# A nanobody against a transcriptional regulator

The target was a transcriptional regulator, or possibly one domain of it. The site ran along an acidic N-terminal helix, through a short strand and a loop, and into the next helix.

Target sequence: MEKQEIKDLLEIIDQQVSSSILGGMHEKYDELEQLGYIEIHKGAVQHSASLTAAGLAHLEELRHHSV

Starting nanobody (VHH): QVQLVESGGGLVQAGGSLRLSCAASGRTSRILLVGWFRQAPGKEREIVGAILWATGASYYADSVRGRVTISRDYAQNTVYLQMNSLKPEDTAVYYCAAIVLRRERPSSGEIKFDYWGQGTQVTVSS

The two are predicted to dock like this:
């Protein structure tokens, strides 16, 4: 996954703190979880996601390099 | 601050194709993602797919995978939904919606689209 895609997905998760179910995005969210950037919270109907400390730190790093 | 207008809906026969457009105006530089949704009569609104604005990376619901393509024209601030092999079950009002970069978190914590178009009707005859 490219840096710009990671940044945009982490921005969305950070500002909305919600489920990954956007038309098959689950594969990309699984990749972010494997990288340690997000935690997936399984719900009965929908899953949700939140940034880990490592995910937030990585997002801040990406924000600084995106000037 | 972002306005979205769908176009391209209409009547099409089963097996046919249709391209919908979503023209964005206003503060479009803040758009992170554009999604396409549909709502059939008597049913809940459902996602069709989405596209990340900066990269063009696109994502699709399983129900339409392989039959639709989402693309964008960055210069014209327009997102397209190309639908092929249309079925009567695809009959719905189609909406585009945008997630924009904010300075503040939404209070609910659910994924919320910030701006919505008015919708365009697609009718697939058998």
């Amino acid at each position: 996954m490219e840096k710009q895609e990671i940044k945009d997905l982490l921005e969305i998760i950070d500002q909305q703190v919600s489920s990954s179910i956007l038309g098959g995005m689950h594969e990309k969210y699984d990749e972010l979880e494997q990288l340690g950037y997000i935690e997936i919270h399984k719900g009965a109907v929908q899953h949700s996601a939140s940034l880990t400390a490592a995910g937030l730190a990585h997002l801040e790093e990406l924000r600084h390099h995106s000037v | 601050q972002v306005q979205l207008v769908e176009s391209g809906g209409g009547l099409v026969q089963a097996g046919g194709s249709l391209r919908l457009s979503c023209a964005a105006s206003g503060r479009t530089s803040r758009i992170l993602l554009v999604g396409w949704f549909r709502q059939a009569p008597g049913k809940e609104r459902e996602i069709v797919g989405a596209i990340l604005w900066a990269t063009g990376a696109s994502y699709y619901a399983d129900s339409v995978r392989g039959r639709v393509t989402i693309s964008r024209d960055y210069a014209q601030n327009t997102v397209y939904l190309q639908m092929n092999s249309l079925k009567p079950e695809d009959t719905a009002v189609y909406y585009c919606a945008a997630i924009v970069l904010r300075r503040e978190r939404p209070s609910s914590g659910e994924i919320k689209f910030d701006y919505w178009g008015q919708g365009t009707q697609v009718t697939v005859s058998s």

All structures and binding effects here were a model's predictions, and none was measured. Numbering is sequential along each chain, not by an antibody scheme, and residues are the binder's unless marked as the target's. Each variant was built on the working design, the best so far, and its replacements were kept only if it improved on that design.

## The target's Ile12 patch and its surroundings

The p.Leu32Glu, p.Tyr59Trp variant was predicted to engage the target far less strongly than the starting design. Leu32 in CDR1 had rested on target Ile12, while Tyr59 in CDR2 had hydrogen-bonded to target Glu5 and lain against target Met25 and Lys28. No reliable pose emerged. A carboxylate probably suited a hydrophobic spot on an acidic helix poorly, and tryptophan lacked the tyrosine hydroxyl, but their effects could not be separated.

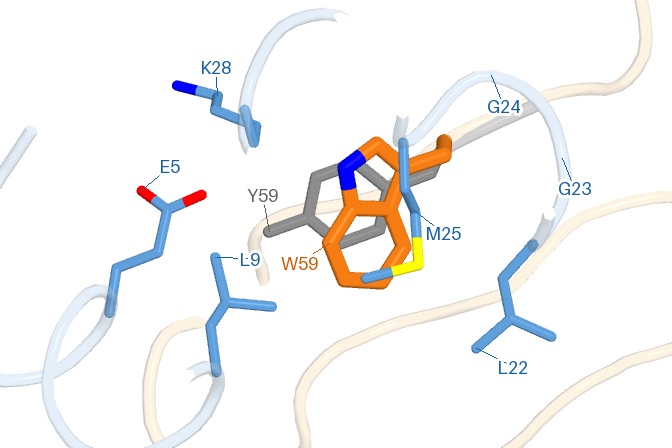
p.Tyr59Trp laid onto the earlier pose, with the old side chain gray, the new one orange and target residues, including Glu5, Met25 and Lys28, blue. Throughout, dashed lines are the polar contacts of just the one model drawn; the text follows the consensus of the predictions, so the two can differ.

Together, p.Leu52Thr, p.Ile99Leu and p.Gly109Arg were expected to leave the binder much less able to bind. Leu52 had covered target Glu5, Asp8 and Leu9, Ile99 had met target Ile12 and Gln16, and Gly109 had grazed target Val17. The variant could not be placed with confidence. Lost hydrophobic surface at 52, altered branching at 99 or crowding at 109 could each have contributed.

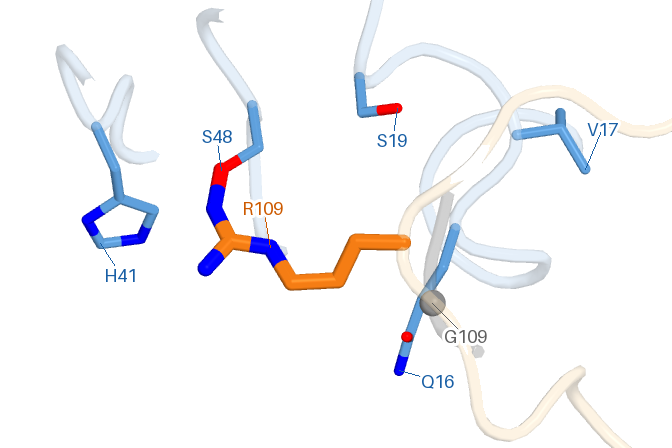
p.Gly109Arg near target Gln16, Val17 and Ser19.

After p.Leu32His and p.Lys112Ser, the modelled interface was far less stable, with no dependable binding pose. Lys112 had bonded to target Gln16 through its backbone, which serine could in principle also do. That made the polar ring facing target Ile12 a natural suspect, though losing the lysine side chain may also have mattered.

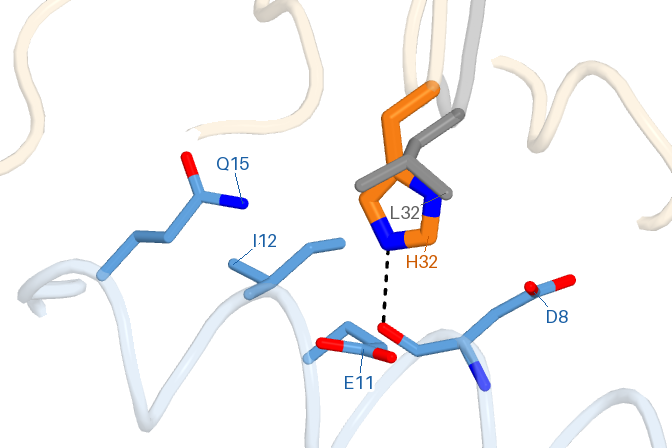
p.Leu32His with target Asp8, Glu11, Ile12 and Gln15.

Predicted affinity for p.Leu52Val with p.Arg105Tyr was severely compromised, and the binder's placement became uncertain. Arg105 in CDR3 had formed a salt bridge with target Asp14, which neutral tyrosine could not supply. The shorter valine may also have fallen short of target Leu9.

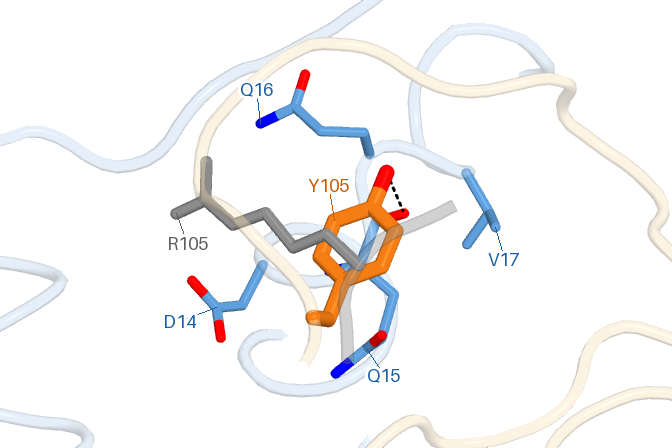
p.Arg105Tyr beside target Asp14 through Val17.

Incorporating p.Tyr59Phe and p.Asp114Glu was predicted to reduce affinity. Phe59 still lay against target Met25 and Lys28 and also met Gly24 there, but without a hydroxyl it lost the hydrogen bond to target Glu5. Leu52 also slipped off target Asp8. Asp114 had only brushed target Gln16 and Glu114 made no lasting contact, so the missing hydroxyl seemed the likelier cause.

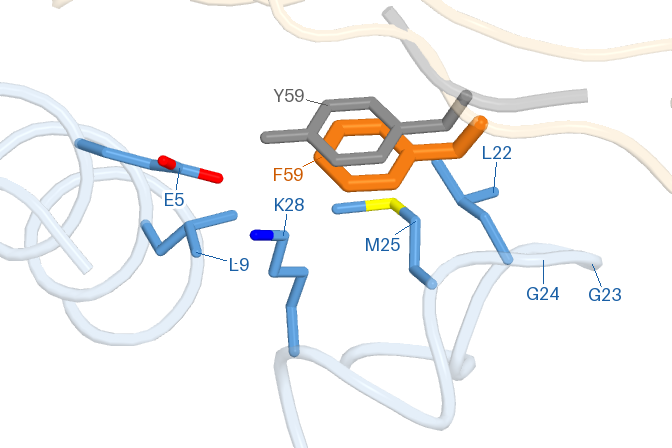
p.Tyr59Phe among target Glu5, Gly24, Met25 and Lys28.

The p.Leu52Met, p.Ile111Val variant was computed to bind about as well, and the starting design stayed in place. Met52 held target Asp8 and Leu9 but not Glu5. Val111 gave up isoleucine's packing against target Ser18, Ser19 and Leu22, and only skimmed target Gln16 and Val17. New packing of Leu32 against target Asp8 and Arg105 against target Asp14 may have offset those losses.

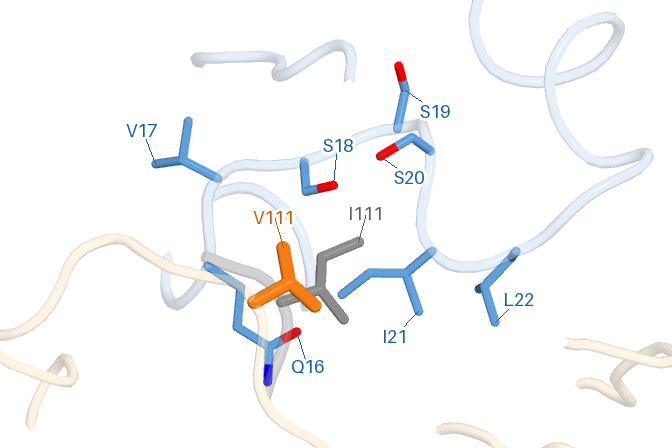
p.Ile111Val along target Gln16 through Leu22.

## CDR1, CDR2 and the target helices

The p.Ala54Asn, p.Lys112Gln variant was predicted to engage the target more strongly than the starting design. Ala54 had simply touched target Gln4, whereas Asn54 hydrogen-bonded to target Asp8. Gln112 lay against target Gln16 and bonded to target Ser19, in place of the earlier backbone bond, while Ile111 left target Ser18. Either amide could have helped by finding a polar partner. Both replacements entered the working design.

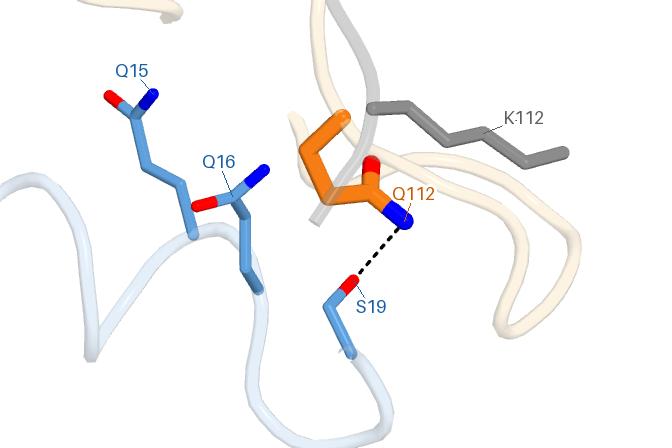
p.Lys112Gln with target Gln15, Gln16 and Ser19.

The pair p.Leu32Val and p.Tyr59Phe was expected to leave the binder less able to bind than the new working design. Val32 kept target Ile12 and added target Asp8. Phe59 met target Gly24 and Met25 but lost target Lys28 and the bond to Glu5. Leu33 also parted from target Met25, and Arg102 from target Gln15. This second setback with phenylalanine again suggested that the hydroxyl mattered.

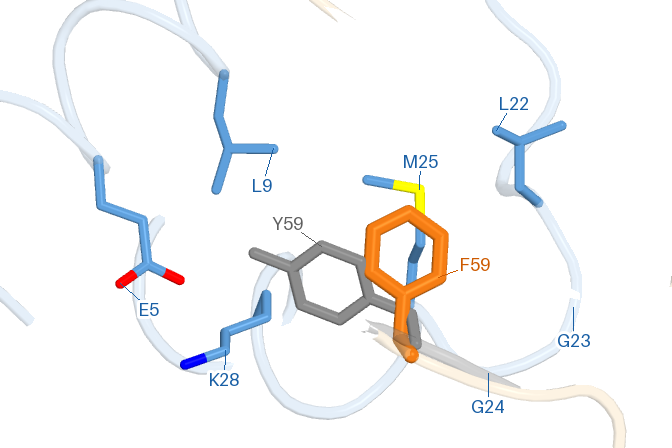
p.Tyr59Phe facing target Glu5, Gly24, Met25 and Lys28.

With p.Leu33Pro and p.Phe113Tyr, the modelled interface was less stable. Pro33 kept target Ile12 and traded target Met25 for Leu22, while Ile99 lost its hold on target Ile12. Tyr113 scarcely reached target Leu22, against which phenylalanine had packed. Proline may have distorted CDR1, or the added hydroxyl may have been unwelcome beside a leucine.

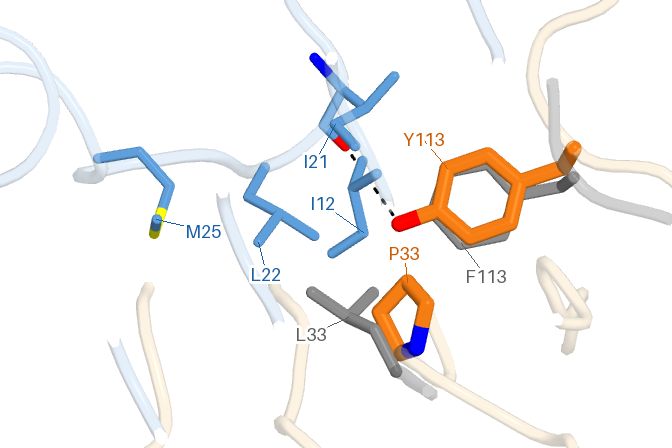
p.Leu33Pro and p.Phe113Tyr with target Ile12, Ile21, Leu22 and Met25.

Computed affinity for p.Leu52Phe with p.Thr55His was compromised. Phe52 left target Glu5 and spread over target Asp8, Leu9, Ile12 and Met25. His55 kept target Gln4, added target Glu5 and hydrogen-bonded to target Asp8, while Arg102 lost its packing against target Gln15. The contacts did not readily explain the decline, since both larger rings touched more of the target.

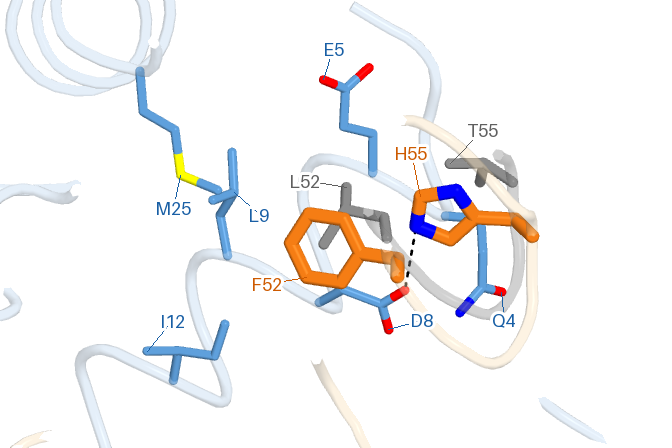
p.Leu52Phe and p.Thr55His against target Gln4, Glu5, Asp8, Leu9, Ile12 and Met25.

Introducing p.Thr55Gln and p.Tyr59Gln was predicted to reduce affinity sharply. Gln55 gained hydrogen bonds to target Asp8 and the backbone of target Gln4. Gln59 touched target Gly24 and Met25 but neither bonded to target Glu5 nor reached Lys28. Losing both ring and hydroxyl at 59 plausibly outweighed any gain at 55, although a larger residue at 55 could itself have been costly.

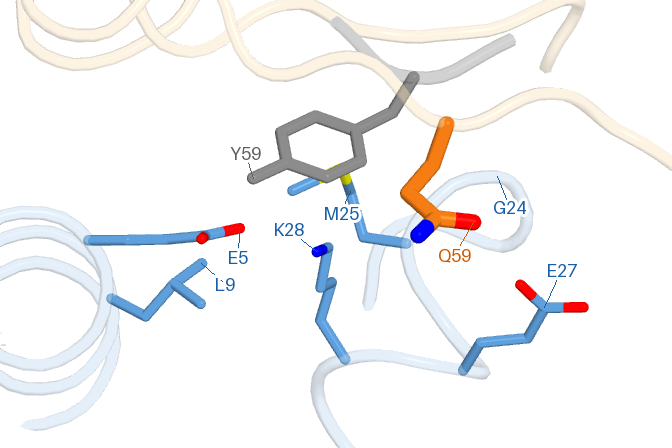
p.Tyr59Gln near target Glu5, Gly24, Met25 and Lys28.

## CDR3, the target strand and the adjoining helix

The p.Arg30Ser, p.Pro106Tyr variant was computed to bind better. Position 30 had no steady contact before or after. Pro106 had merely grazed target Gln15, but Tyr106 paired its backbone with those of target Gln15 and Val17 and leaned on target Gln16. Unlike proline, tyrosine has a backbone NH to donate, which probably helped CDR3 align with the strand.

Elsewhere, Ala57 reached target Glu5, Arg105 reached target Val17 and the Ile111 backbone bonded to target Ser20, while Leu33 left target Met25. Both replacements were carried forward.

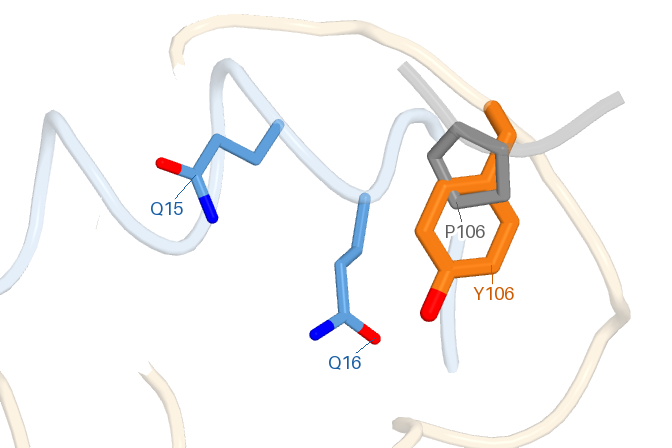
p.Pro106Tyr beside target Gln15 and Gln16.

The p.Arg103Gln, p.Gln112Ser variant was predicted to engage the target less strongly than the working design. Gln103 removed a positive charge near target Arg63 and made no lasting contact, and Ser112 kept the backbone bond that Gln112 was by then making to target Gln16. Neither change looked harmful locally. However, Ile47, Arg105 and Tyr106 lost packing against target Gly23, Val17 and Gln16, respectively, although Ile111 settled against target Ser20. The cost may have come through loop shape.

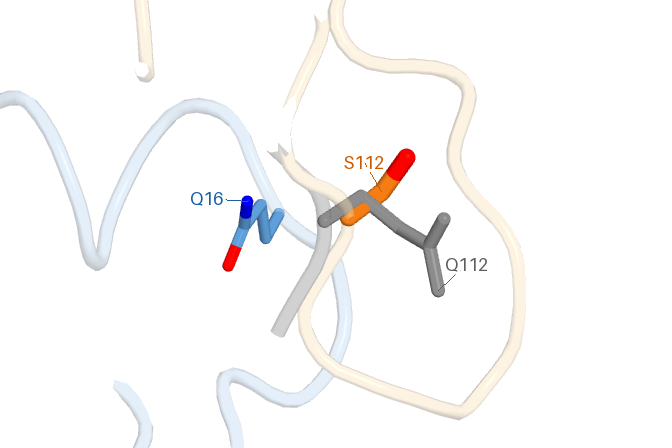
p.Gln112Ser next to target Gln16.

Combining p.Leu33Ile and p.Asn54Arg was expected to leave the binder less able to bind. Ile33 kept target Ile12 and added target Met25. Arg54 lost asparagine's contact with target Gln4 and its bond to target Asp8, and sat near target Lys7, while Ala57 came away from target Glu5. Repulsion from that lysine was a plausible cause, even on a mostly acidic helix.

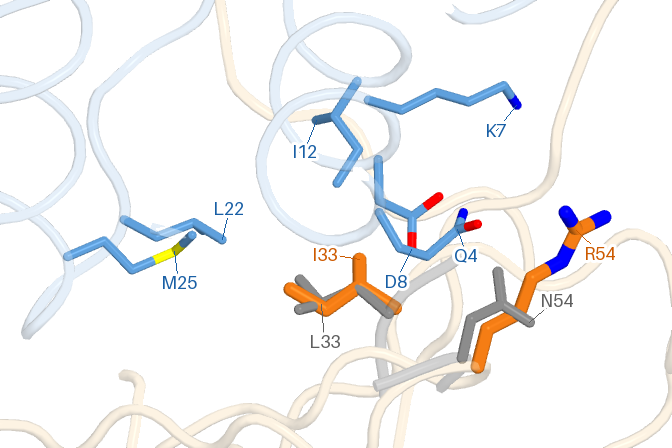
p.Asn54Arg and p.Leu33Ile with target Gln4, Lys7, Asp8, Ile12 and Met25.

After p.Arg103Gln and p.Phe113Tyr, the modelled interface was much less stable. Gln103 again found no partner, and Tyr113 again only brushed target Leu22. Framework Ile47 lost that leucine too, and target Val17 lost both its packing with Arg105 and its backbone bond with Tyr106. Each replacement had already appeared in a weaker variant, so both may have contributed.

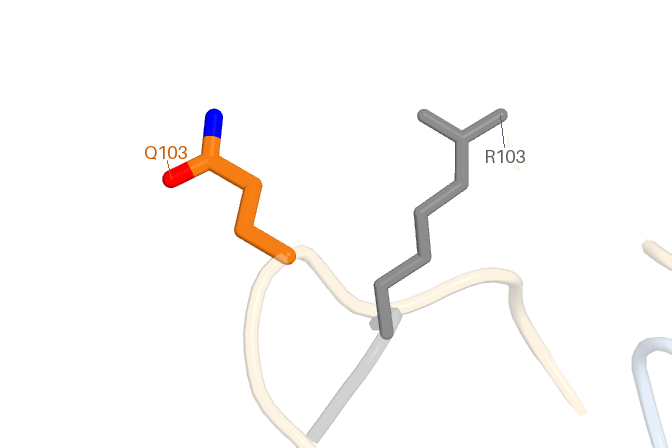
p.Arg103Gln, with the old binder laid onto the new pose and no target residue near enough to draw.

Predicted affinity for p.Leu32Asn, p.Ile99Thr and p.Leu101Phe together was heavily compromised. Leu32 had by then spanned target Asp8, Glu11 and Ile12. Asn32 kept only the Ile12 packing and bonded to the backbone of target Asp8. Thr99 left target Ile12 and skimmed target Gln15 and Gln16, while Phe101 kept target Glu11 and added Asp8. Backbone bonds from Tyr106 to target Val17 and from Ile111 to target Ser20 disappeared. Polar residues around target Ile12 probably weakened a hydrophobic anchor.

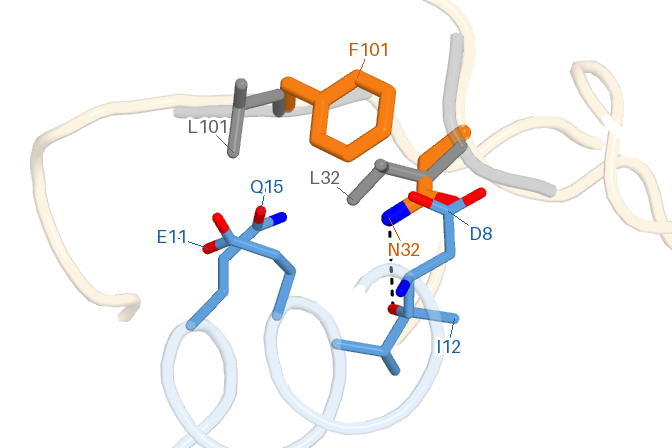
p.Leu32Asn and p.Leu101Phe over target Asp8, Glu11, Ile12 and Gln15.

Incorporating p.Leu101Tyr, p.Arg105Asp and p.Tyr106Trp was predicted to reduce affinity greatly, and no trustworthy pose remained. Leu101 had rested on target Glu11, and Tyr106 had paired with the strand. Asp105 put a negative charge where arginine had formed a salt bridge with target Asp14. That reversal was the simplest explanation, though the bulkier aromatics could not be cleared.

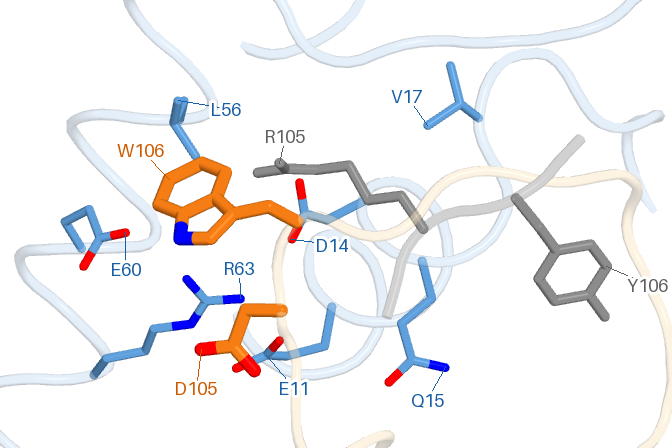
p.Tyr106Trp and p.Arg105Asp laid onto the earlier pose, near target Glu11, Asp14, Gln15 and Val17.

## The CDR2 tip and the strand edge

The p.Thr55Ala, p.Ser108Gly, p.Gln112Lys variant was computed to bind better. Ala55 kept target Gln4, added target Glu5 and bonded through its backbone to target Asp8, which Asn54 released. Ser108 had made no steady contact, but Gly108 paired with the backbone of target Val17. Lys112 kept the backbone bond to target Gln16. Smaller side chains at 55 and 108 may have let the main chain fit more closely, outweighing the packing that Ile99 lost at target Ile12 and Arg105 at target Asp14. All three replacements were kept.

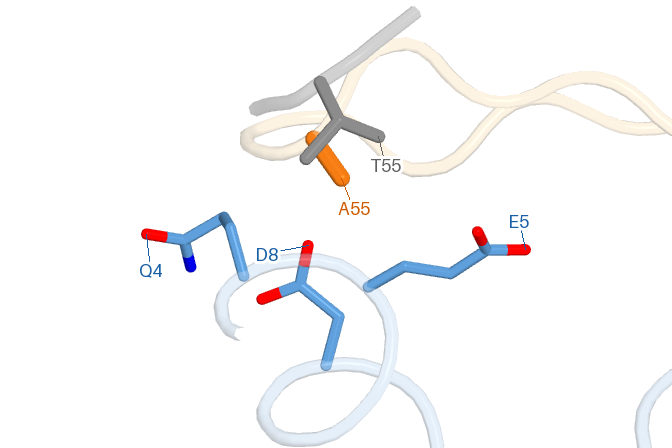
p.Thr55Ala with target Gln4, Glu5 and Asp8.

The p.Asn54Ser, p.Tyr106Asn variant was predicted to engage the target about as strongly as the working design, and was not adopted. Ser54 touched target Gln4 as asparagine had. Asn106 reproduced tyrosine's backbone bonds to target Gln15 and Val17 and its packing against target Gln16. This suggested that position 106 worked mainly through its backbone and did not need an aromatic ring.

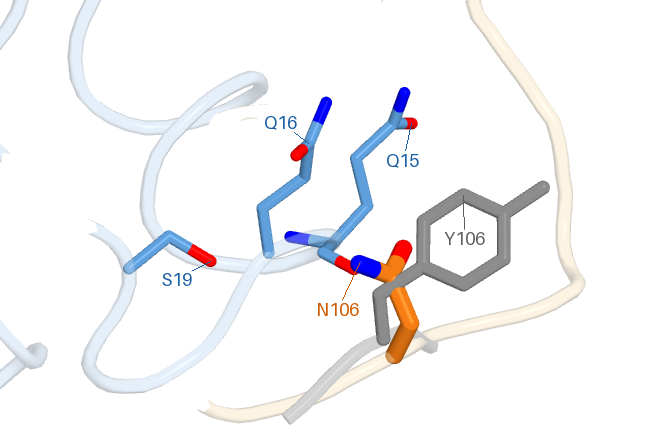
p.Tyr106Asn beside target Gln15, Gln16 and Ser19.

## The whole interface

The best design carried p.Arg30Ser, p.Ala54Asn, p.Thr55Ala, p.Pro106Tyr and p.Ser108Gly, with Lys112 restored. It was predicted to bind far better than the starting design, through a confidently modelled interface.

Final sequence: QVQLVESGGGLVQAGGSLRLSCAASGRTSSILLVGWFRQAPGKEREIVGAILWNAGASYYADSVRGRVTISRDYAQNTVYLQMNSLKPEDTAVYYCAAIVLRRERYSGGEIKFDYWGQGTQVTVSS

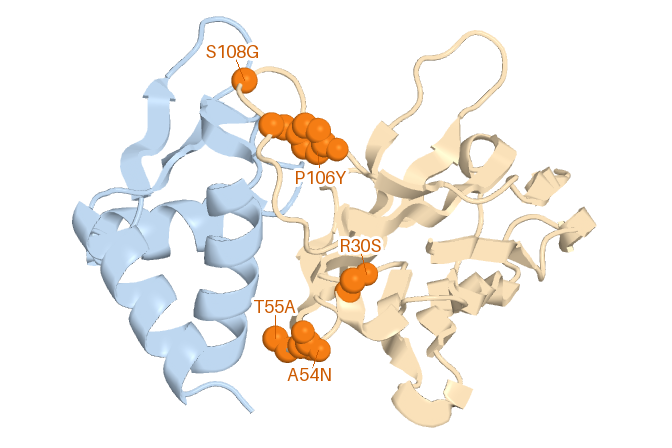
The final complex, with the target pale blue, the binder pale orange and side chains that differ from the start as orange spheres.

Because every variant combined replacements, the preferences at single positions remained inferences. On the helices, the predictions favored aliphatic residues at 32 and 33 over target Ile12, leucine or perhaps methionine at 52 against target Leu9, and Tyr59, with its ring on target Met25 and Lys28 and its hydroxyl available to target Glu5. The CDR2 tip did best with asparagine or serine at 54 and alanine at 55.

Along the strand and loop, they favored Arg105 opposite target Asp14, Ile47 and Phe113 against target Leu22, and a CDR3 backbone free to hydrogen-bond with target Gln15, Val17 and Ser20. Tyrosine or asparagine at 106 and glycine at 108 suited that arrangement.

The predictions argued against polar residues around target Ile12, any of the tested substitutes for Tyr59, arginine near target Lys7, loss of the positive charge at 105, proline at 106 and tyrosine at 113. Gln103 and Ser112 also appeared only in weaker variants, for less evident reasons.